# Tuning a minibinder against a bacterial glyoxalase

The target is a bacterial glyoxalase: MNQMLAVRSYLLVRRSHTMRIESLKYMLMVQDMDRAVAFYRDVVGLKVNSQSPMWSELAHGNAVVALHGGGNGDFNPTGLSVQVSDVESACAEIETGGGLIRKAPGNRPGEPIKLAELADPEGNGFMMSEYVG

The starting binder has 80 residues: KKLTKEDLLEFVEVTLRHLYGGRVSKEEIAELIEKLKGIESLEEIAKEIKEFFEEFDLDFEKFANMVENAGFEFRKLLER

In silico complex, binder last:
Amino acid sequence: MNQMLAVRSYLLVRRSHTMRIESLKYMLMVQDMDRAVAFYRDVVGLKVNSQSPMWSELAHGNAVVALHGGGNGDFNPTGLSVQVSDVESACAEIETGGGLIRKAPGNRPGEPIKLAELADPEGNGFMMSEYVG
Amino acid sequence: KKLTKEDLLEFVEVTLRHLYGGRVSKEEIAELIEKLKGIESLEEIAKEIKEFFEEFDLDFEKFANMVENAGFEFRKLLER
């Protein structure tokens, strides 16, 4: 492919998209950063990309969970959802690791999904699902 | 636990970038951080942060709460 065709194609792609996303992060407020990092690293199994007293980032592939210090510990439903291969086993690991099971895994009628509702040790509510269908 | 200069500078930079990035530019944040690096007194740094928040109409009390929720003694730096 010659350089003129590559430049033209690149410009057409940029004109069809008015923004360029450089990253996506799901931010959670945490009260105890070390506890929160340990939970997402050791219990959920995310890789620590960086850690500091006010800001930490953990990842699974391209998905980043960002932890912002200064949380007050109150329950906060976040909308974070984690799909796993065995939601019952994952919930047991979460509970042993310092998380809270808010709603036990259950089938959703007419859908190929088991769903549980949880909280991390910082009060952030999240969901965990298993595709069963 | 003891608040260091480095911790406080990170607190303000992270907060401005991730919670106020729509109101304060990257350049304005960088300028503030460079100014604060030249100040040794934590009390003067805290006052400069408060003035910046007031200048940009940002929620300084929320910032102070966040620092103290993280376990650092912050508000006493502003007690004179």

The site spans target strands carrying Met27, Met29, Ser52, Trp55 and His68, and loops carrying Pro53, Met54, Gly70, Gly71 and Asn72. From binder helix 1, Glu10 hydrogen-bonds to target Ser52, Phe11 rests on Met54, Val14 on Trp55 and His68, His18 on Trp55, and Leu19 on Met27 and His68. From helix 4, Met66 meets target Met29, His68 and Gly70, while Asn69 lies along Gly70 through Asn72 and hydrogen-bonds to the Gly70 backbone.

All structures and binding effects here are computed predictions, not measurements. Every swap is in the binder, and each mutant is made from, and compared with, the best design so far.

## Mutant 1

Leu19 to Tyr comes with Asn69 to Thr. Predicted outcome: loss of affinity. The mutant cannot be placed reliably on the target. Shorter threonine may miss asparagine's hydrogen bond to target Gly70, but the two swaps cannot be judged separately. The starting design stays.

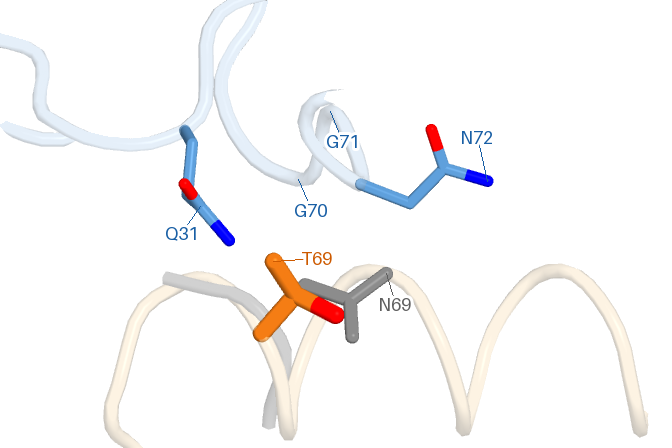
Asn69 to Thr, old side chain gray and new orange, with target Gln31, Gly70, Gly71 and Asn72 in blue. The close-ups each come from a single predicted structure, whose polar contacts are dashed; some don't hold up in repeat predictions, and the text doesn't count them.

## Mutant 2

Per the model, Asp7 to Asn with Leu19 to Arg probably leaves affinity about the same. In helix 1, Asn7 settles against target Pro53, which aspartate only grazed. Arg19 gives up leucine's packing and merely brushes target Met29 and His68. A gain and a loss may cancel, and neither swap is kept.

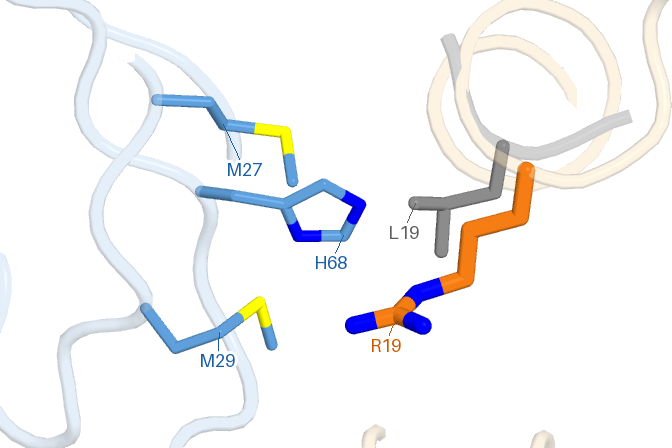
Leu19 to Arg, with target Met27, Met29 and His68.

## Mutant 3

With Val14 to Gly and Asn69 to Tyr, the binder is expected to bind less strongly. No dependable pose emerges. Glycine removes the side chain covering target Trp55 and His68 and tends to loosen helices, while tyrosine may fit poorly along the target's Gly70 loop. Both are dropped.

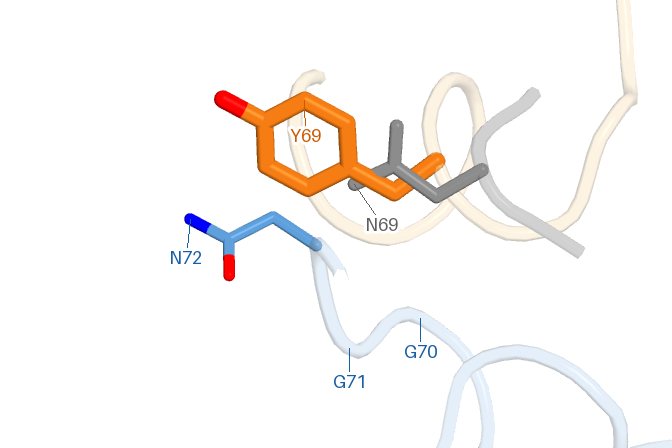
Asn69 to Tyr, with target Gly70, Gly71 and Asn72.

## Mutant 4

The mutant carrying Thr15 to Ser and His18 to Tyr is predicted to be affinity-enhancing. Position 15, in helix 1, only skims target His68 before and after, and position 18 stays on target Trp55. The contacts do not explain the gain, though tyrosine's larger ring may cover tryptophan better. Both swaps carry forward.

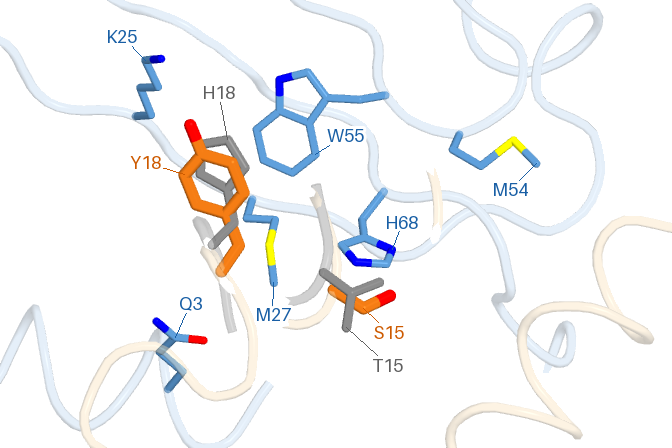
His18 to Tyr and Thr15 to Ser, with target residues including Met27, Trp55 and His68.

## Mutant 5

Val14 to Leu comes with Ser15 to Tyr. Predicted outcome: a large loss of affinity. The pose is uncertain, but valine already meets target Trp55 and His68, so enlarging it and its neighbor together may crowd those rings. Mutant 4 remains the best design so far.

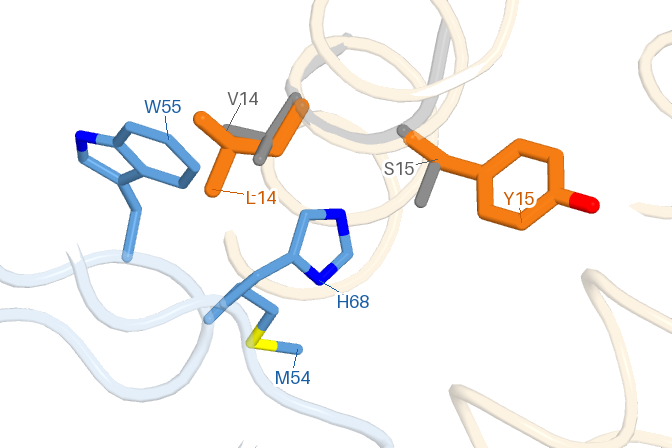
Val14 to Leu and Ser15 to Tyr, laid onto the earlier design's pose, with target Met54, Trp55 and His68.

## Mutant 6

Per the model, Asp7 to Asn with Phe11 to Asn probably lowers affinity sharply. Phe11 had rested on target Met54 and Gly69, and the mutant finds no convincing placement. Since Asn7 seemed tolerated in mutant 2, the likelier cause is a small polar amide replacing a hydrophobic partner for methionine. Neither swap stays.

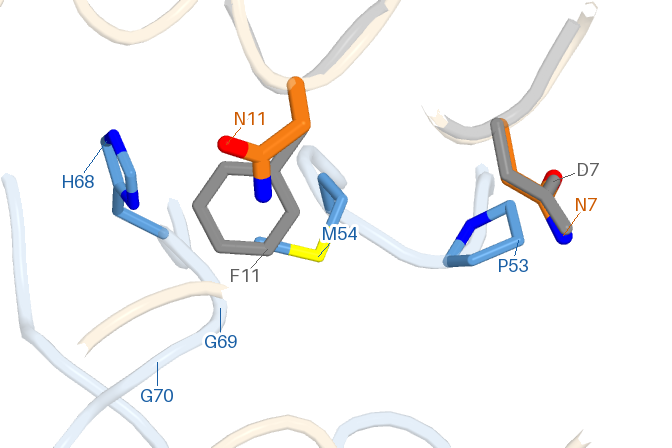
Phe11 to Asn and Asp7 to Asn, with target residues including Pro53, Met54 and Gly69.

## Mutant 7

With Phe11 to Leu and Leu19 to Tyr, the binder is expected to bind far more strongly. Leu11 keeps target Met54 but leaves Gly69, and position 19 shifts from target His68 to Met29. Elsewhere, binder Leu3 gains target Met54, binder Asp7 gains target Pro53, and binder Glu10 adds a hydrogen bond to the target Met54 backbone.

Perhaps the smaller Leu11 lets helix 1 sit closer to this loop, although neither swap is isolated. Both carry forward. Tyr19 also appeared in mutant 1, which casts more suspicion on Thr69 there.

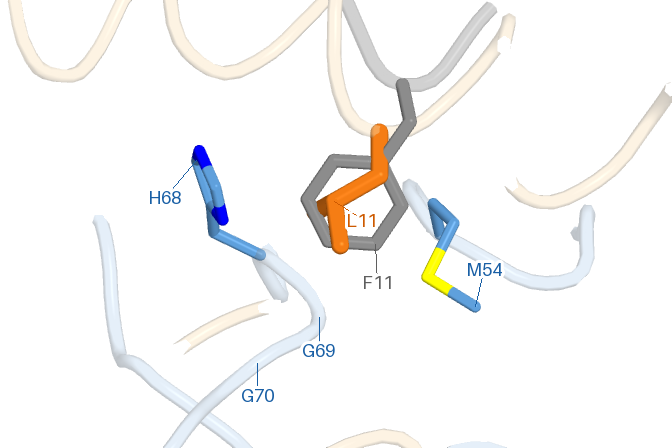
Phe11 to Leu, with target Met54, His68, Gly69 and Gly70.

## Mutant 8

The mutant carrying Tyr19 to Leu and Met66 to Ser is modelled as affinity-lowering. Leu19 holds target Met29 and adds His68, but Ser66 keeps only target Gly70, losing Met29. Serine is probably too short to replace methionine's hydrophobic reach, though removing tyrosine may also matter. Mutant 7 stands.

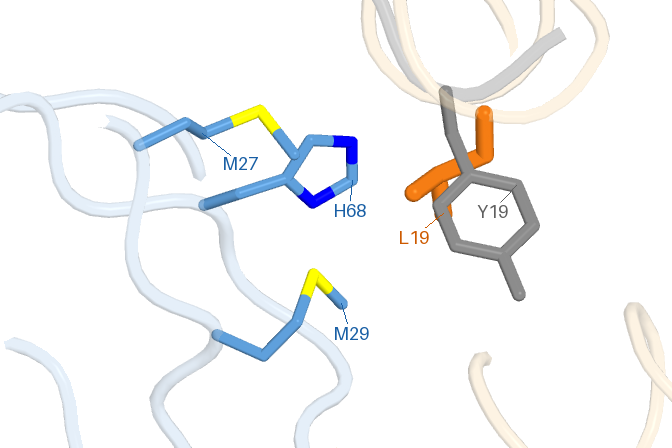
Tyr19 to Leu, with target Met27, Met29 and His68.

## Mutant 9

Glu10 to Met comes with Tyr19 to Phe. Predicted outcome: a large loss of affinity. Met10 lies against target Ser52, Pro53 and Met54 without glutamate's hydrogen bonds. Phe19 keeps target Met29 and adds His68, binder Ser15 gains a hydrogen bond to that histidine, and binder Tyr18 moves from target Trp55 to Met27. The new contacts apparently cannot repay those lost, and both swaps are dropped.

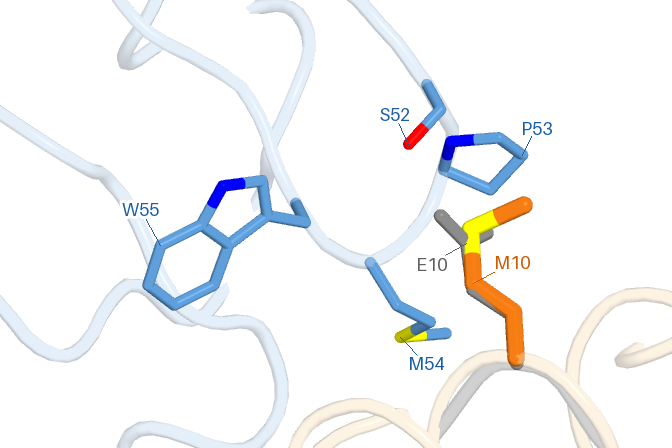
Glu10 to Met, with target Ser52, Pro53, Met54 and Trp55.

## Mutant 10

Per the model, Glu10 to Arg with Tyr18 to Phe probably lowers affinity greatly, and the pose is unresolved. Glutamate accepts hydrogen bonds whereas arginine donates them, a likely mismatch at target Ser52 and Met54. Phe18 also removes a hydroxyl from the ring that met target Trp55. Neither is kept.

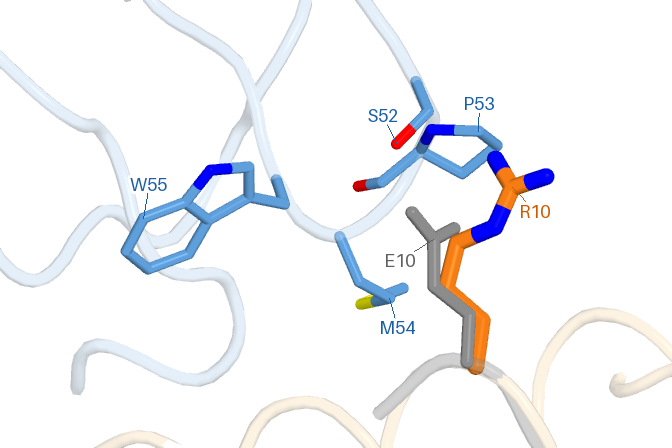
Glu10 to Arg, laid onto the earlier design's pose, with target Ser52 through Trp55.

## Mutant 11

With Leu11 to Ala and Tyr18 to Ser, the binder is expected to bind much less strongly. Ala11 still reaches target Met54, but Ser18 hardly meets target Trp55 or His68. Binder Val14 gains target Met54 while binder Leu3 and Ala70 lose it, and binder Asp7 leaves target Pro53. Shrinking both side chains probably leaves too little hydrophobic cover, so mutant 7 stays.

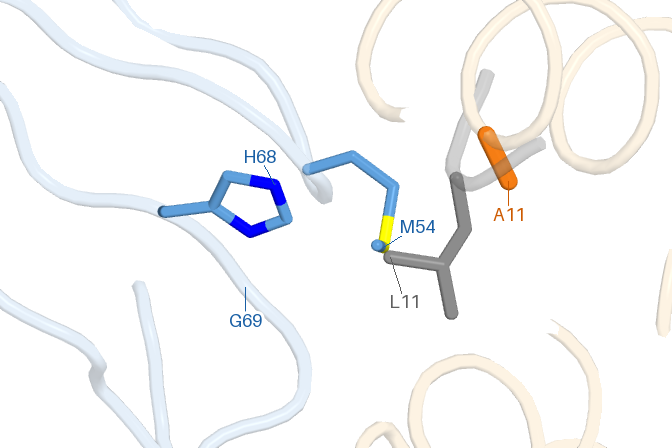
Leu11 to Ala, with target Met54, His68 and Gly69.

## Mutant 12

The mutant carrying Leu11 to Tyr and Tyr18 to Asn is computed to be strongly affinity-lowering. Without a trustworthy pose, the reasons are tentative: tyrosine may be too bulky beside target Met54, and asparagine too small and polar for target Trp55. Both are discarded.

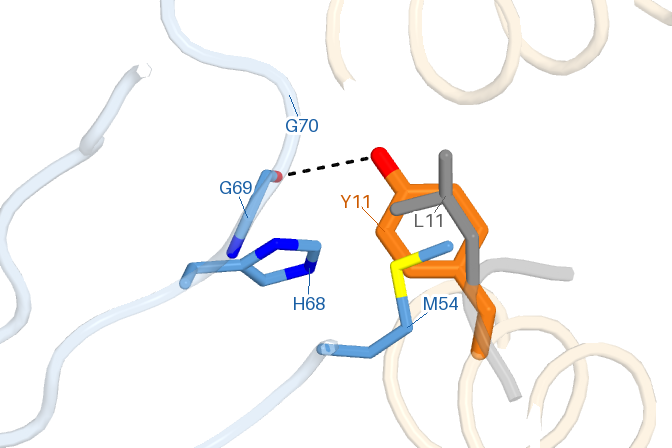
Leu11 to Tyr, with target Met54, His68, Gly69 and Gly70.

## Mutant 13

Asp7 to Ile comes with Lys62 to Glu. Predicted outcome: gain of affinity. Ile7 keeps target Pro53 and adds Met54, nonpolar neighbors that plausibly suit it better than a carboxylate. Binder Tyr19 gains target His68, while binder Leu3 leaves target Met54. Position 62, in helix 4, makes no lasting target contact either way, though its charge reversal could act indirectly. Both swaps carry forward.

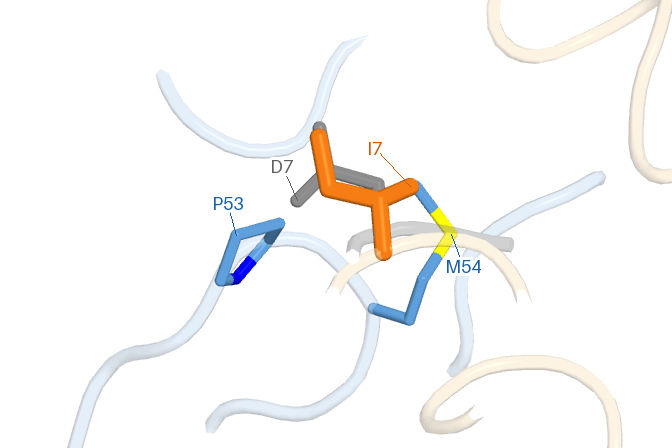
Asp7 to Ile, with target Pro53 and Met54.

## Mutant 14

Per the model, Ser15 to Lys with Asn69 to Val probably lowers affinity steeply. No clear binding arrangement appears. Valine's side chain cannot hydrogen-bond to target Gly70, and lysine may crowd target His68, which serine only skimmed. Mutant 13 remains the best design so far.

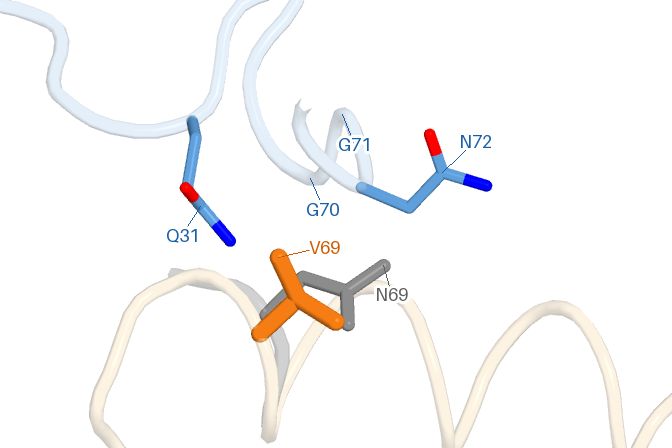
Asn69 to Val, laid onto the earlier design's pose, with target Gln31 and Gly70 through Asn72.

## Mutant 15

With Glu10 to Arg and Leu11 to Phe, the binder is expected to bind far less strongly. Glu10 had hydrogen-bonded to target Ser52 and the backbone of Met54 and Trp55, whereas Arg10 only grazes them. Phe11 still meets target Met54. The missing bonds are the likeliest cause, though the larger ring may contribute. Neither swap stays.

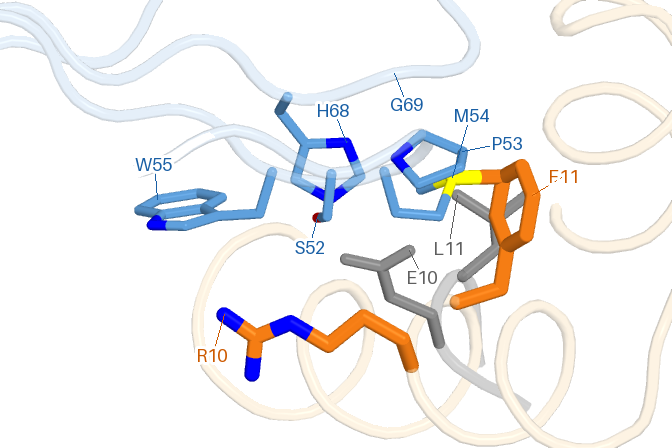
Glu10 to Arg and Leu11 to Phe, with target Ser52 through Trp55, His68 and Gly69.

## Mutant 16

The mutant carrying Glu10 to Asp and Asn69 to Ser is predicted to be strongly affinity-lowering, and its placement is unreliable. Both swaps preserve polarity but shorten the side chain, suggesting that hydrogen bonding near target Ser52, Gly70 or both depends on reach. Both are dropped.

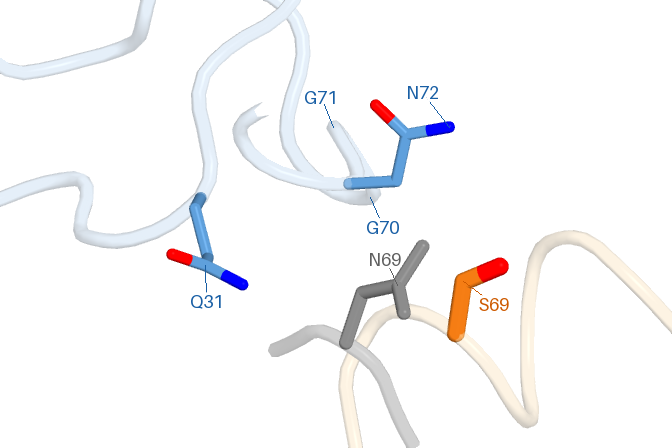
Asn69 to Ser, with target Gln31, Gly70, Gly71 and Asn72.

## Mutant 17

Ile7 to Leu comes with Glu10 to Ile. Predicted outcome: a large loss of affinity. Leu7 keeps target Pro53 but loses Met54, and binder Tyr19 leaves target His68. Ile10 touches target Met54 without any hydrogen bond, again suggesting that packing cannot replace the carboxylate. Neither is kept.

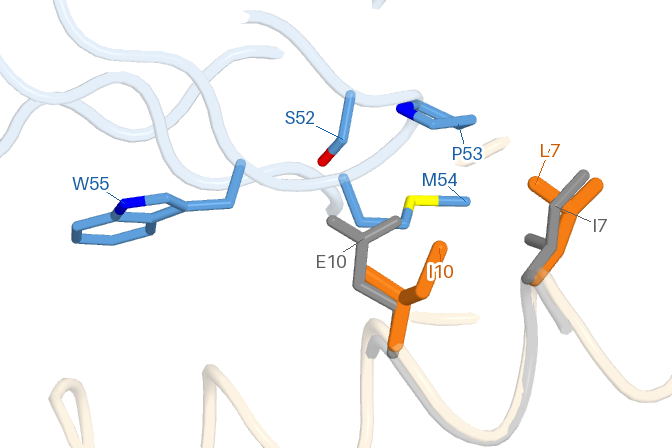
Glu10 to Ile and Ile7 to Leu, with target Ser52 through Trp55.

## What this target wants

The best design overall is mutant 13: KKLTKEILLELVEVSLRYYYGGRVSKEEIAELIEKLKGIESLEEIAKEIKEFFEEFDLDFEEFANMVENAGFEFRKLLER

It carries Asp7 to Ile, Phe11 to Leu, Thr15 to Ser, His18 to Tyr, Leu19 to Tyr and Lys62 to Glu. Its interface is confidently modelled, and its predicted binding is far better than the starting design's.

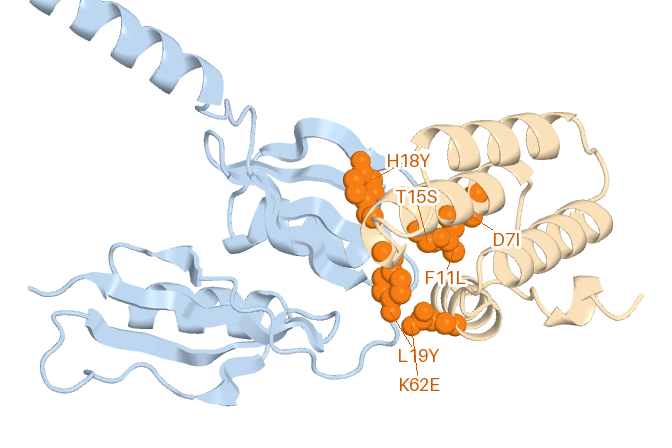
The final complex, target pale blue and binder pale orange, with side chains that differ from the start as orange spheres.

Because the swaps come in pairs, preferences at single positions are inferences. The predictions favor two polar anchors on the binder: Glu10 for target Ser52 and the Met54 and Trp55 backbone, and Asn69 for the target Gly70 backbone. Every mutant replacing either fares worse.

Around these anchors, they favor nonpolar surface of fitting size. Aliphatic Ile7 and Leu11 cover the target's Pro53 and Met54 loop, helped by binder Ala70, and compact Val14 sits on target Trp55 and His68. Aromatic Tyr18 covers target Trp55, while Tyr19 and the long Met66 share target Met29.

The predictions argue against shortening the anchors or removing their hydrogen-bonding groups, reversing the charge at binder position 10, adding bulk at 14 and 15 together, and putting small polar side chains at 11, 18 or 66.